The target is a lipocalin-like domain-containing protein from Formosa, or possibly one domain of it. The site lies mostly on beta strands, with a helix and loops alongside, and mixes hydrophobic and charged side chains.

Target sequence: MKHLFIILIAVICFSCNSDDDGARNTTFHTPTWIQGTWYVQGSTNLSGVKFTTDDFCEIESGTETCYKNIADQSNGYIFVDEDIISDTEYEFELEYEGEPGVEREVEFHFRKISETQMVSIEDGIERVTYTKQ

Starting antibody Fv: VH: DVQLQESGPSLVKPSQTLSLTCSVTGDSITNGDWSWIRKFPGNRLEYMGYVDKDGDTFYNPSLKSRISITRDTSKNQYYLDLNSVTTEDTATYYCANEAFDYWGQGTLVTVSA VL: DIVLTQSPATLSVTPGNSVSLSCRASQSVLDALHWYQQKSHESPRLLIKYADERLSGIPSRFSGSGSGTDFTLSINSVETEDFGMYFCQQDLVHPYTFGGGTKLEIK

Structure prediction before any mutation:
């Protein structure tokens, strides 16, 4: 699901928002089962994801991109909105400001299959199977 | 609807300051963020920086202390100053809004002795 | 800095055929990747924002896809007006950067 564009509303909401607007989360709270390095099943190109206690990284051709580090380099902060944290599922959104006053979201959703396998879920559909290293 | 137009000299001598003006019509420059971009010979584009709706700036670190972007809200204009230019600063200079859906026509600035 | 590598550098095509242009980022830019067309003696024109969102007035033969590090601009049934330079650009991480471009030219 794409995030809501609020160009004019974001300006008004910024002015009308409660005192908690500035306390947005920038840290992951990953469940223990997901922590580790996961490669796409059958991939010869070392593509995958990595989770630590408090960070999420994407791996492409062996190169890790970790979102705590990206937040330090972005024009604005990258915020984390965790929707499901459980023993079998982890679902979160990364949020950033694309255009002034316009917020973008990218969703990530993983479901545990076993101690060594999980699947990504997009729009309710299982997409990619990962194998834990 | 929104229009941007660059103006300034087309020839600047090395070690001088390159100064350009962007005139904006169709919207107030206090309503958004406004950028400078340049295109070198050979088709390389470089984002230079912006001034935001509050008058705060961001500059590409590659230009560091040489760049200044300012504005005059009463004239609805914003400006680029690039100090201590060399022939490597020869490029076509564009102004644009931050979403880059409105661009000026571009102005070629040649740095030559 | 995030390096955007566009390939191929030059693409020769007969009008009516379809093409795909690649942009690869040195690290994830989420969906903050945008595509521009620039014809000779013109300013860049934004075609696609956020990987796949075509701007109003852009012909439907243009489409974008991808996320993270691997992005594609597709042009179905290229028309003679489509020839020119194509650039990708990211604005997730400072400084914002552009790709080196792909020149689309007539075969």
């Amino acid at each position: 699901m794409k995030h809501l564009f609020i160009i004019l509303i974001a300006v008004i909401c910024f002015s009308c928002n409660s005192d908690d607007d500035g306390a947005r989360n920038t840290t992951f709270h990953t469940p223990t089962w997901i922590q580790g390095t996961w490669y796409v099943q059958g991939s010869t190109n070392l593509s995958g994801v990595k989770f630590t206690t408090d960070d999420f990284c994407e791996i492409e051709s062996g190169t890790e991109t970790c979102y705590k580090n990206i937040a330090d380099q972005s024009n604005g902060y990258i915020f984390v909105d965790e929707d499901i944290i459980s023993d079998t599922e982890y679902e979160f959104e990364l949020e950033y400001e694309g255009e002034p006053g316009v917020e973008r979201e990218v969703e990530f959703h993983f479901r545990k299959i076993s101690e060594t396998q999980m699947v990504s879920i997009e729009d309710g559909i299982e997409r990619v199977t990962y194998t834990k290293q | 609807d929104v229009q941007l137009q660059e103006s300034g000299p087309s020839l600047v001598k090395p070690s001088q300051t390159l100064s350009l003006t962007c005139s904006v019509t169709g919207d107030s420059i206090t309503n958004g963020d406004w950028s400078w971009i340049r295109k070198f010979p050979g088709n390389r584009l470089e984002y230079m920086g912006y001034v935001d709706k509050d008058g705060d700036t961001f500059y590409n670190p590659s230009l560091k202390s040489r760049i200044s972007i300012t504005r005059d809200t009463s004239k609805n204009q914003y400006y680029l100053d690039l100090n201590s230019v060399t022939t490597e600063d020869t490029a076509t200079y564009y102004c644009a809004n931050e979403a880059f859906d409105y661009w000026g026509q571009g102005t070629l600035v040649t740095v030559s002795a | 800095d995030i390096v955007l590598t566009q390939s191929p550098a030059t693409l020769s095509v007969t009008p009516g055929n379809s093409v795909s242009l690649s942009c690869r980022a040195s690290q994830s830019v989420l969906d903050a990747l945008h595509w521009y067309q620039q014809k000779s003696h013109e300013s860049p024109r934004l075609l696609i924002k956020y990987a796949d969102e075509r701007l109003s007035g852009i012909p439907s033969r243009f489409s974008g896809s991808g996320s993270g590090t691997d992005f594609t601009l597709s042009i179905n049934s290229v028309e003679t007006e489509d020839f020119g330079m194509y650039f990708c650009q990211q604005d997730l991480v400072h400084p914002y950067t552009f790709g080196g471009g792909t020149k689309l030219e007539i075969k």

The structures and binding outcomes here were all computed, with no experiments behind them. HC and LC denote the binder's heavy and light chains, numbered sequentially along each chain.

In the starting model, LC Leu30 sat against target Tyr67, Leu94, Tyr96 and Val106. LC Asp31 hydrogen-bonded to target Tyr96 and, like LC Glu53, formed a salt bridge with target Arg104.

## Step 1: HC A99D, LC L30F, LC D31H

The way I see it, these swaps were a large loss for predicted binding. No reliable pose emerged, so the starting design remained the current lead. Phenylalanine may have crowded the LC Leu30 site, and histidine lacked the negative charge that paired with target Arg104, but neither effect was isolated.

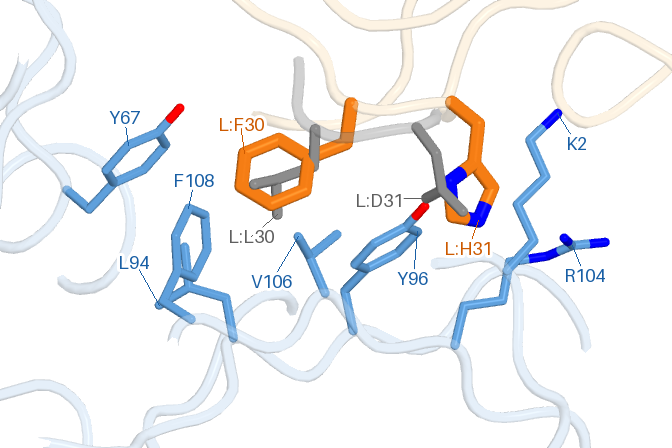
LC L30F and D31H near target Tyr67, Tyr96 and Arg104, with old side chains gray, new ones orange and target residues blue. Throughout, dashed lines are the polar contacts of just the one model drawn; the description keeps to bonds found in a majority of the models.

## Step 2: LC D31E, V93D, H94R

Bottom line on this trio: much poorer predicted binding. The complex could not be modelled with confidence. Glutamate kept the charge of LC Asp31, but its extra length may have spoiled the fit to target Tyr96 and Arg104. The other swaps, which included replacing a hydrogen-bond partner of target Asn75, could also have contributed.

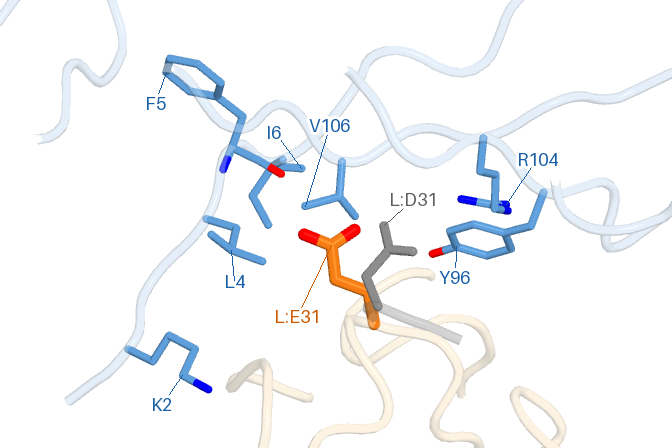
LC D31E beside target Tyr96, Arg104 and Val106.

## Step 3: HC A99S, LC L92F

Looking at this pair, the computed binding verdict was favorable, and both swaps entered the current lead. In CDR-L3, LC Leu92 had touched target Ile78 and Tyr96. Phenylalanine kept those and reached target Tyr67 and Ile70 as the pose shifted, suggesting that the ring covered this hydrophobic surface better. HC residue 99 had no steady contact before or after, though a contribution could not be excluded.

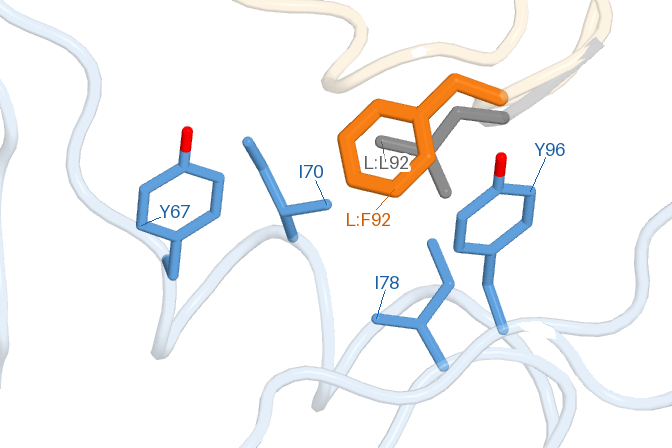
LC L92F among target Tyr67, Ile70, Ile78 and Tyr96.

## Step 4: LC S28I, L30R

As I read it, these swaps were a large loss for modelled binding, and they left no dependable pose. LC Ser28 had hydrogen-bonded to target Tyr67, which isoleucine's side chain could not do. Arginine also brought a charge to the hydrophobic patch occupied by LC Leu30. Either might have been costly.

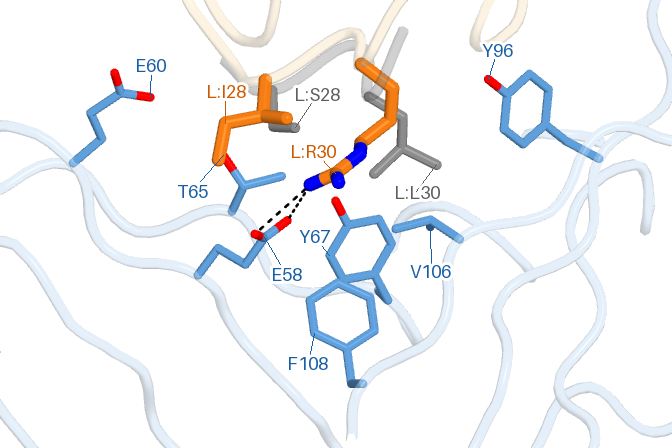
LC S28I and L30R near target Thr65, Tyr67, Tyr96 and Val106.

## Step 5: LC S28N, L30K, Y50H

Bottom line on these three: far poorer expected binding. The binder's placement became uncertain, leaving only the old contacts as clues. Lysine again put a charge at LC position 30, while histidine may have been too short to reproduce LC Tyr50's hydrogen bond to the target Glu99 backbone.

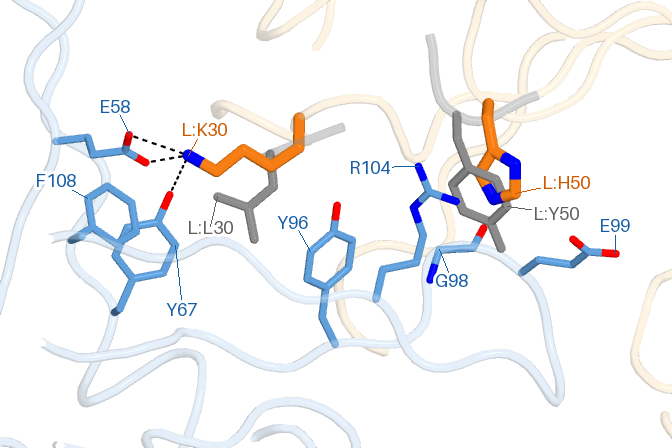
LC L30K and Y50H with target Tyr67, Tyr96, Glu99 and Arg104.

## Step 6: LC L30W

Looking at L30W alone, the predicted verdict was strongly unfavorable. Replacing this one leucine was enough to lose a credible pose. Since tryptophan is also hydrophobic, I suspect it was too bulky for the space among target Tyr67, Leu94, Tyr96 and Val106.

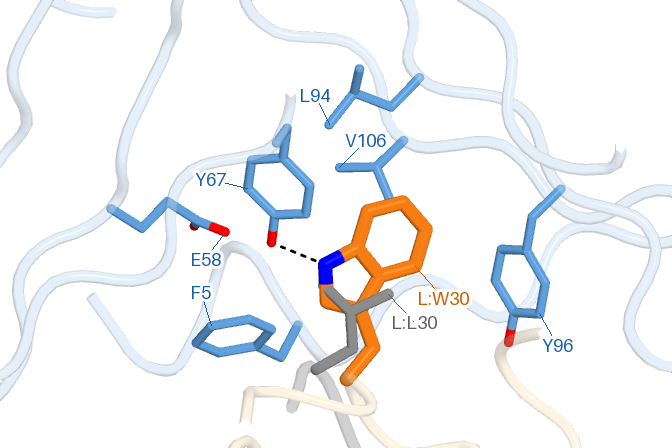
LC L30W against target Tyr67, Leu94, Tyr96 and Val106.

## Step 7: LC L30Y

The way I see it, L30Y was a large loss for computed binding. This smaller aromatic also gave no reliable pose, suggesting that the patch preferred leucine's compact, branched shape to a rigid ring.

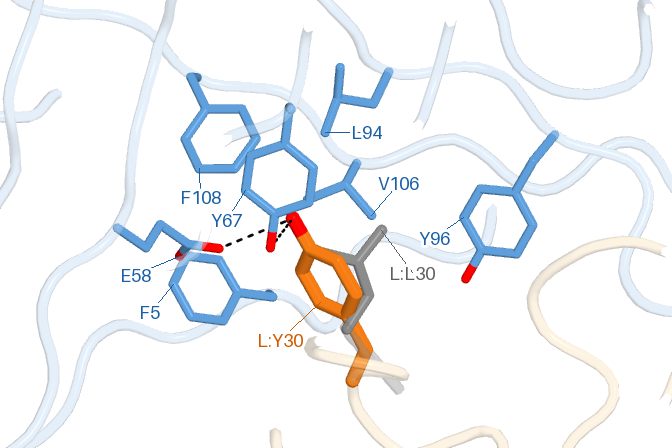
LC L30Y near target Tyr67, Leu94, Tyr96 and Phe108.

## Step 8: LC D31N, Y50F

Bottom line on this pair: poorer predicted binding. LC Asn31 kept the hydrogen bond to target Tyr96 and touched target Leu4, but lost the salt bridge to target Arg104. LC Phe50 still packed but, lacking a hydroxyl, no longer bonded to the target Glu99 backbone. The pose shifted, and LC Lys49 ended up near the similarly charged target Arg104. The lost polar contacts and that repulsion plausibly shared the blame.

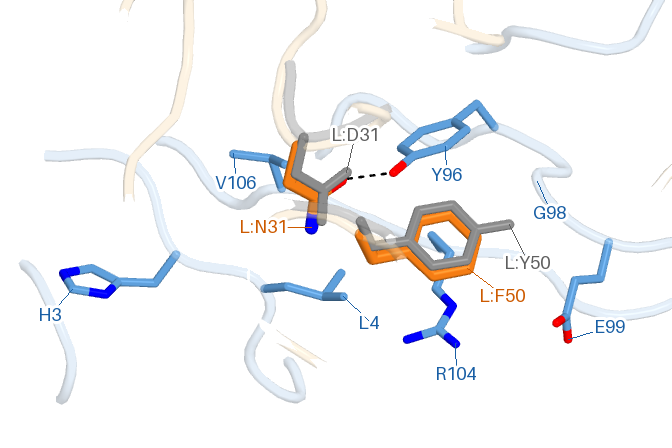
LC D31N and Y50F around target Tyr96, Gly98, Glu99 and Arg104.

## Step 9: LC D91S

Looking at D91S, the modelled binding verdict was strongly favorable, and it joined the current lead. LC Asp91 had made no steady contact, whereas serine hydrogen-bonded to the target Gly98 backbone. Packing also appeared between HC Asp33 and target Pro100, HC Ser99 and target Glu99, and LC Ser28 and target Tyr67. A small neutral donor probably suited a glycine flanked by glutamates better than another acid did.

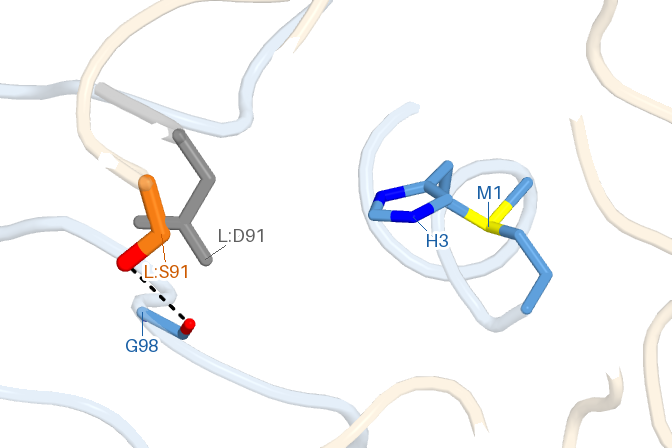
LC D91S with target Gly98, Met1 and His3.

## Step 10: HC D52S

To my eye, D52S was a non-event for predicted binding. Neither side chain at this CDR-H2 position consistently touched the target, and the swap was not kept.

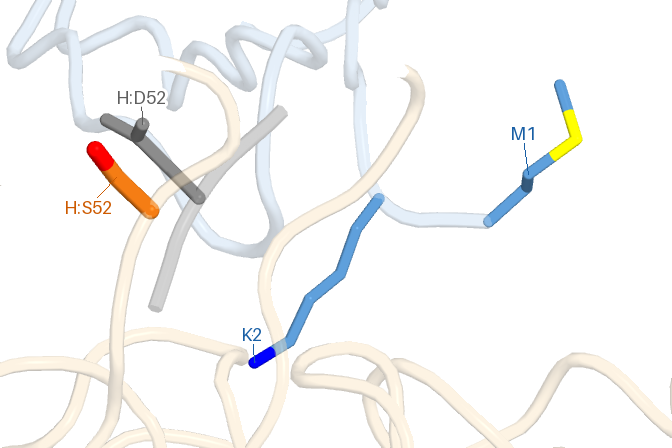
HC D52S with target Met1 and Lys2.

## Step 11: HC D52N

Bottom line on D52N: computed binding essentially unaffected. Asparagine found no steady partner either, so the charge here seemed to matter little. The current lead kept aspartate.

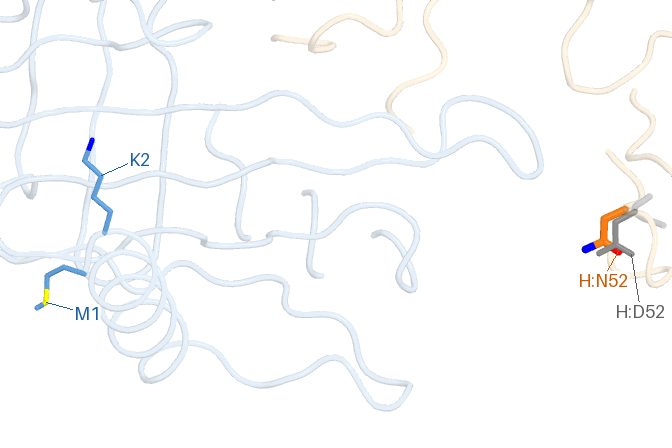
HC D52N with target Met1 and Lys2.

## Step 12: HC D52E, LC L30Y, LC A32V

Looking at this set, the predicted verdict was strongly unfavorable, with no trustworthy pose. LC L30Y had already done that alone and could account for the result. Valine may have added crowding where LC Ala32 had lain against target Tyr96 and bonded to it through its own backbone.

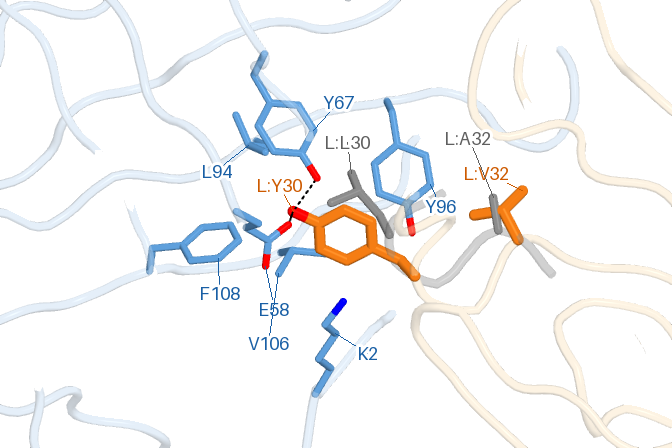
LC L30Y and A32V near target Tyr67, Leu94, Tyr96 and Val106.

## Step 13: LC K49L, F92A

The way I see it, these swaps were a large loss for expected binding. The model settled on no convincing arrangement. Alanine removed the ring that had spanned target Tyr67, Ile70, Ile78 and Tyr96, and leucine could not keep LC Lys49's salt bridge to target Glu99. I suspect the ring mattered more, but the swaps were not separated.

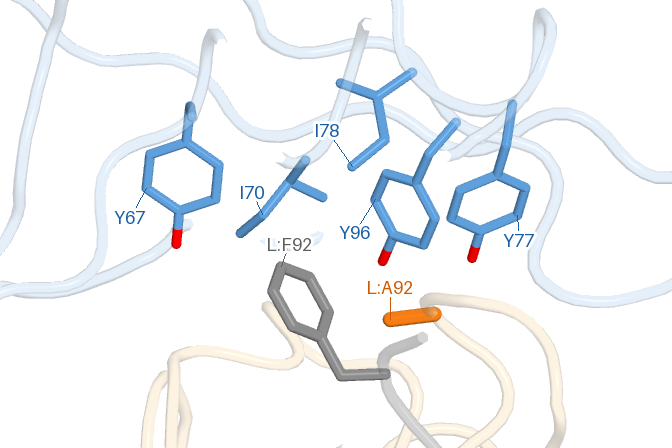
LC F92A among target Tyr67, Ile70, Ile78 and Tyr96.

## Step 14: LC A32V, Y50D

Bottom line on these two: much poorer modelled binding, with the pose left unresolved. LC Tyr50 had rested against target Tyr96, Gly98 and Arg104 and hydrogen-bonded to target Glu99. Aspartate gave up that aromatic surface and may have repelled the glutamate, while valine again added bulk at a close contact.

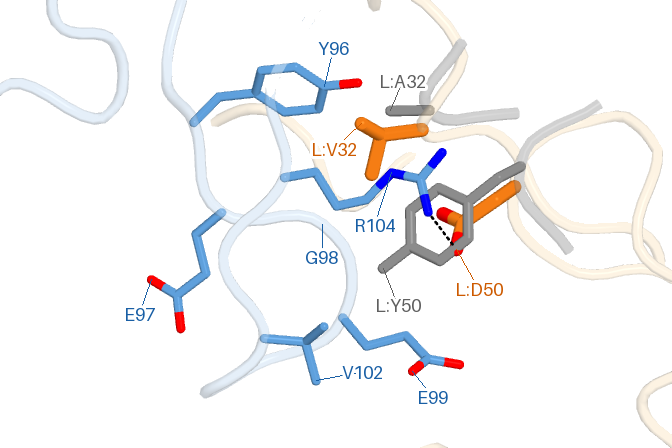
LC A32V and Y50D beside target Tyr96, Gly98, Glu99 and Arg104.

## Step 15: HC E98G, LC H94R, LC Y96W

Looking at this trio, the predicted binding verdict was favorable, and all three entered the current lead. LC His94 had no steady contact by then, but arginine lay against target Tyr77 and formed a salt bridge with target Glu97. LC Tyr96 had only grazed the target, whereas tryptophan covered target Gly98, Glu99 and Pro100.

HC Gly98 gave up most of the glutamate's contact with target Pro100, perhaps making room and easing repulsion, and HC Tyr50 now met that proline. Some contacts went, including LC Lys49's salt bridge and LC Ala32's backbone hydrogen bond. No single swap could claim the net gain.

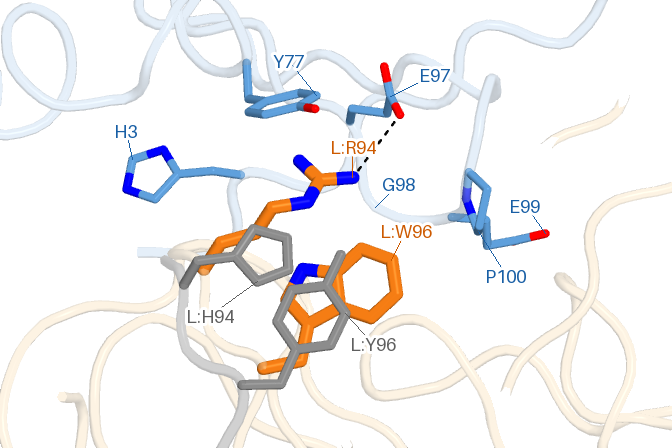
LC H94R and Y96W with target Tyr77, Glu97, Gly98, Glu99 and Pro100.

## Step 16: HC D33Q, LC D31Q, LC A32I

As I read it, this set was a large loss for computed binding. HC Gln33 still touched target Pro100, but LC Gln31 lost the links to target Tyr96 and Arg104. LC Ile32 stayed against target Tyr96 while LC Leu30 and Phe92 lost touch with it, as though the larger side chain had wedged them away. HC Tyr50 traded target Pro100 for target Tyr77, and LC Lys49 regained its salt bridge but sat near the positive target Arg104.

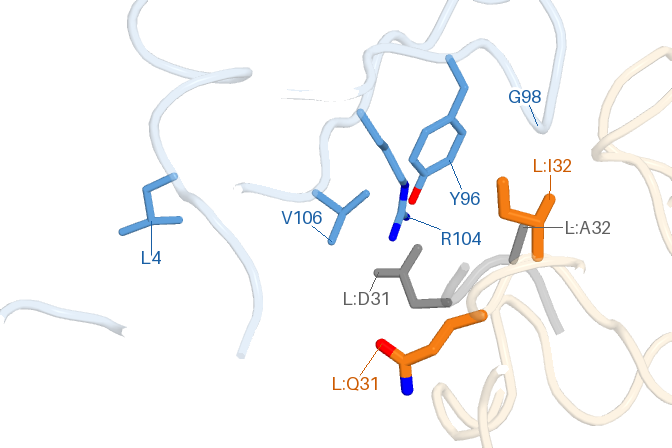
LC D31Q and A32I near target Tyr96, Arg104 and Val106.

## Step 17: HC D101E

Bottom line on D101E: predicted binding about the same. Neither acid made steady contact from this CDR-H3 position, and the current lead stayed as it was.

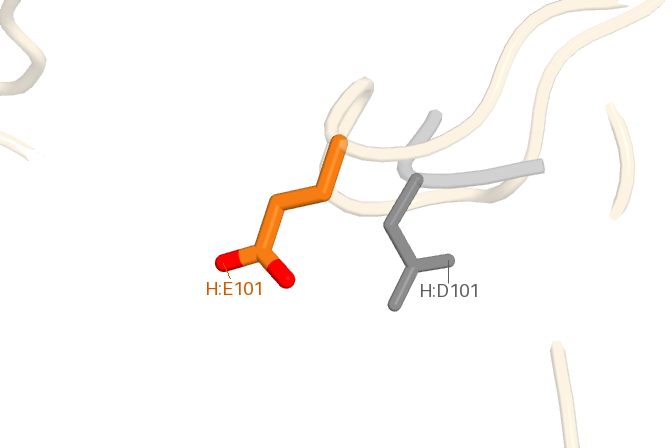
HC D101E, with no target residue close enough to be drawn.

## The resulting design

The best design came from step 15 and carried HC E98G and A99S with LC D91S, L92F, H94R and Y96W. Its predicted binding was far better than the start's, and its interface was modelled with confidence.

Final sequence: VH: DVQLQESGPSLVKPSQTLSLTCSVTGDSITNGDWSWIRKFPGNRLEYMGYVDKDGDTFYNPSLKSRISITRDTSKNQYYLDLNSVTTEDTATYYCANGSFDYWGQGTLVTVSA VL: DIVLTQSPATLSVTPGNSVSLSCRASQSVLDALHWYQQKSHESPRLLIKYADERLSGIPSRFSGSGSGTDFTLSINSVETEDFGMYFCQQSFVRPWTFGGGTKLEIK

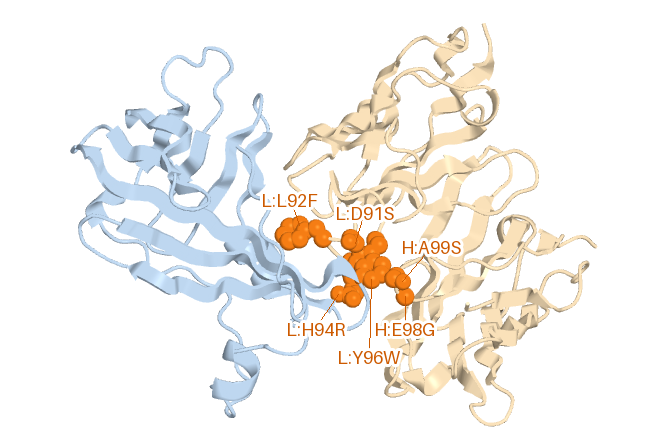
The whole final complex, with the target pale blue, the binder pale orange and side chains that differ from the start as orange spheres.

The predictions favored an interface carried by the light chain and built around target Tyr96. In CDR-L1, that meant leucine at LC 30 for the hydrophobic patch, and apparently a short acid at LC 31 for target Tyr96 and Arg104 and a small side chain at LC 32. LC Ser28 and Tyr50 supplied hydrogen bonds that looked worth keeping, although they were only changed alongside other swaps.

In CDR-L3, the clearest preference was a small neutral donor at LC 91, facing the target Gly98 backbone. The favored combinations also had phenylalanine at LC 92, arginine at LC 94 for target Glu97, and tryptophan at LC 96 across target Gly98 to Pro100.

The swaps tried alone at HC 52 and 101 offered little. The predictions argued against aromatics at LC 30 and an acid at LC 91, and more tentatively against positive charge at LC 30, replacing LC Asp31, enlarging LC Ala32, or removing the rings at LC 50 and 92.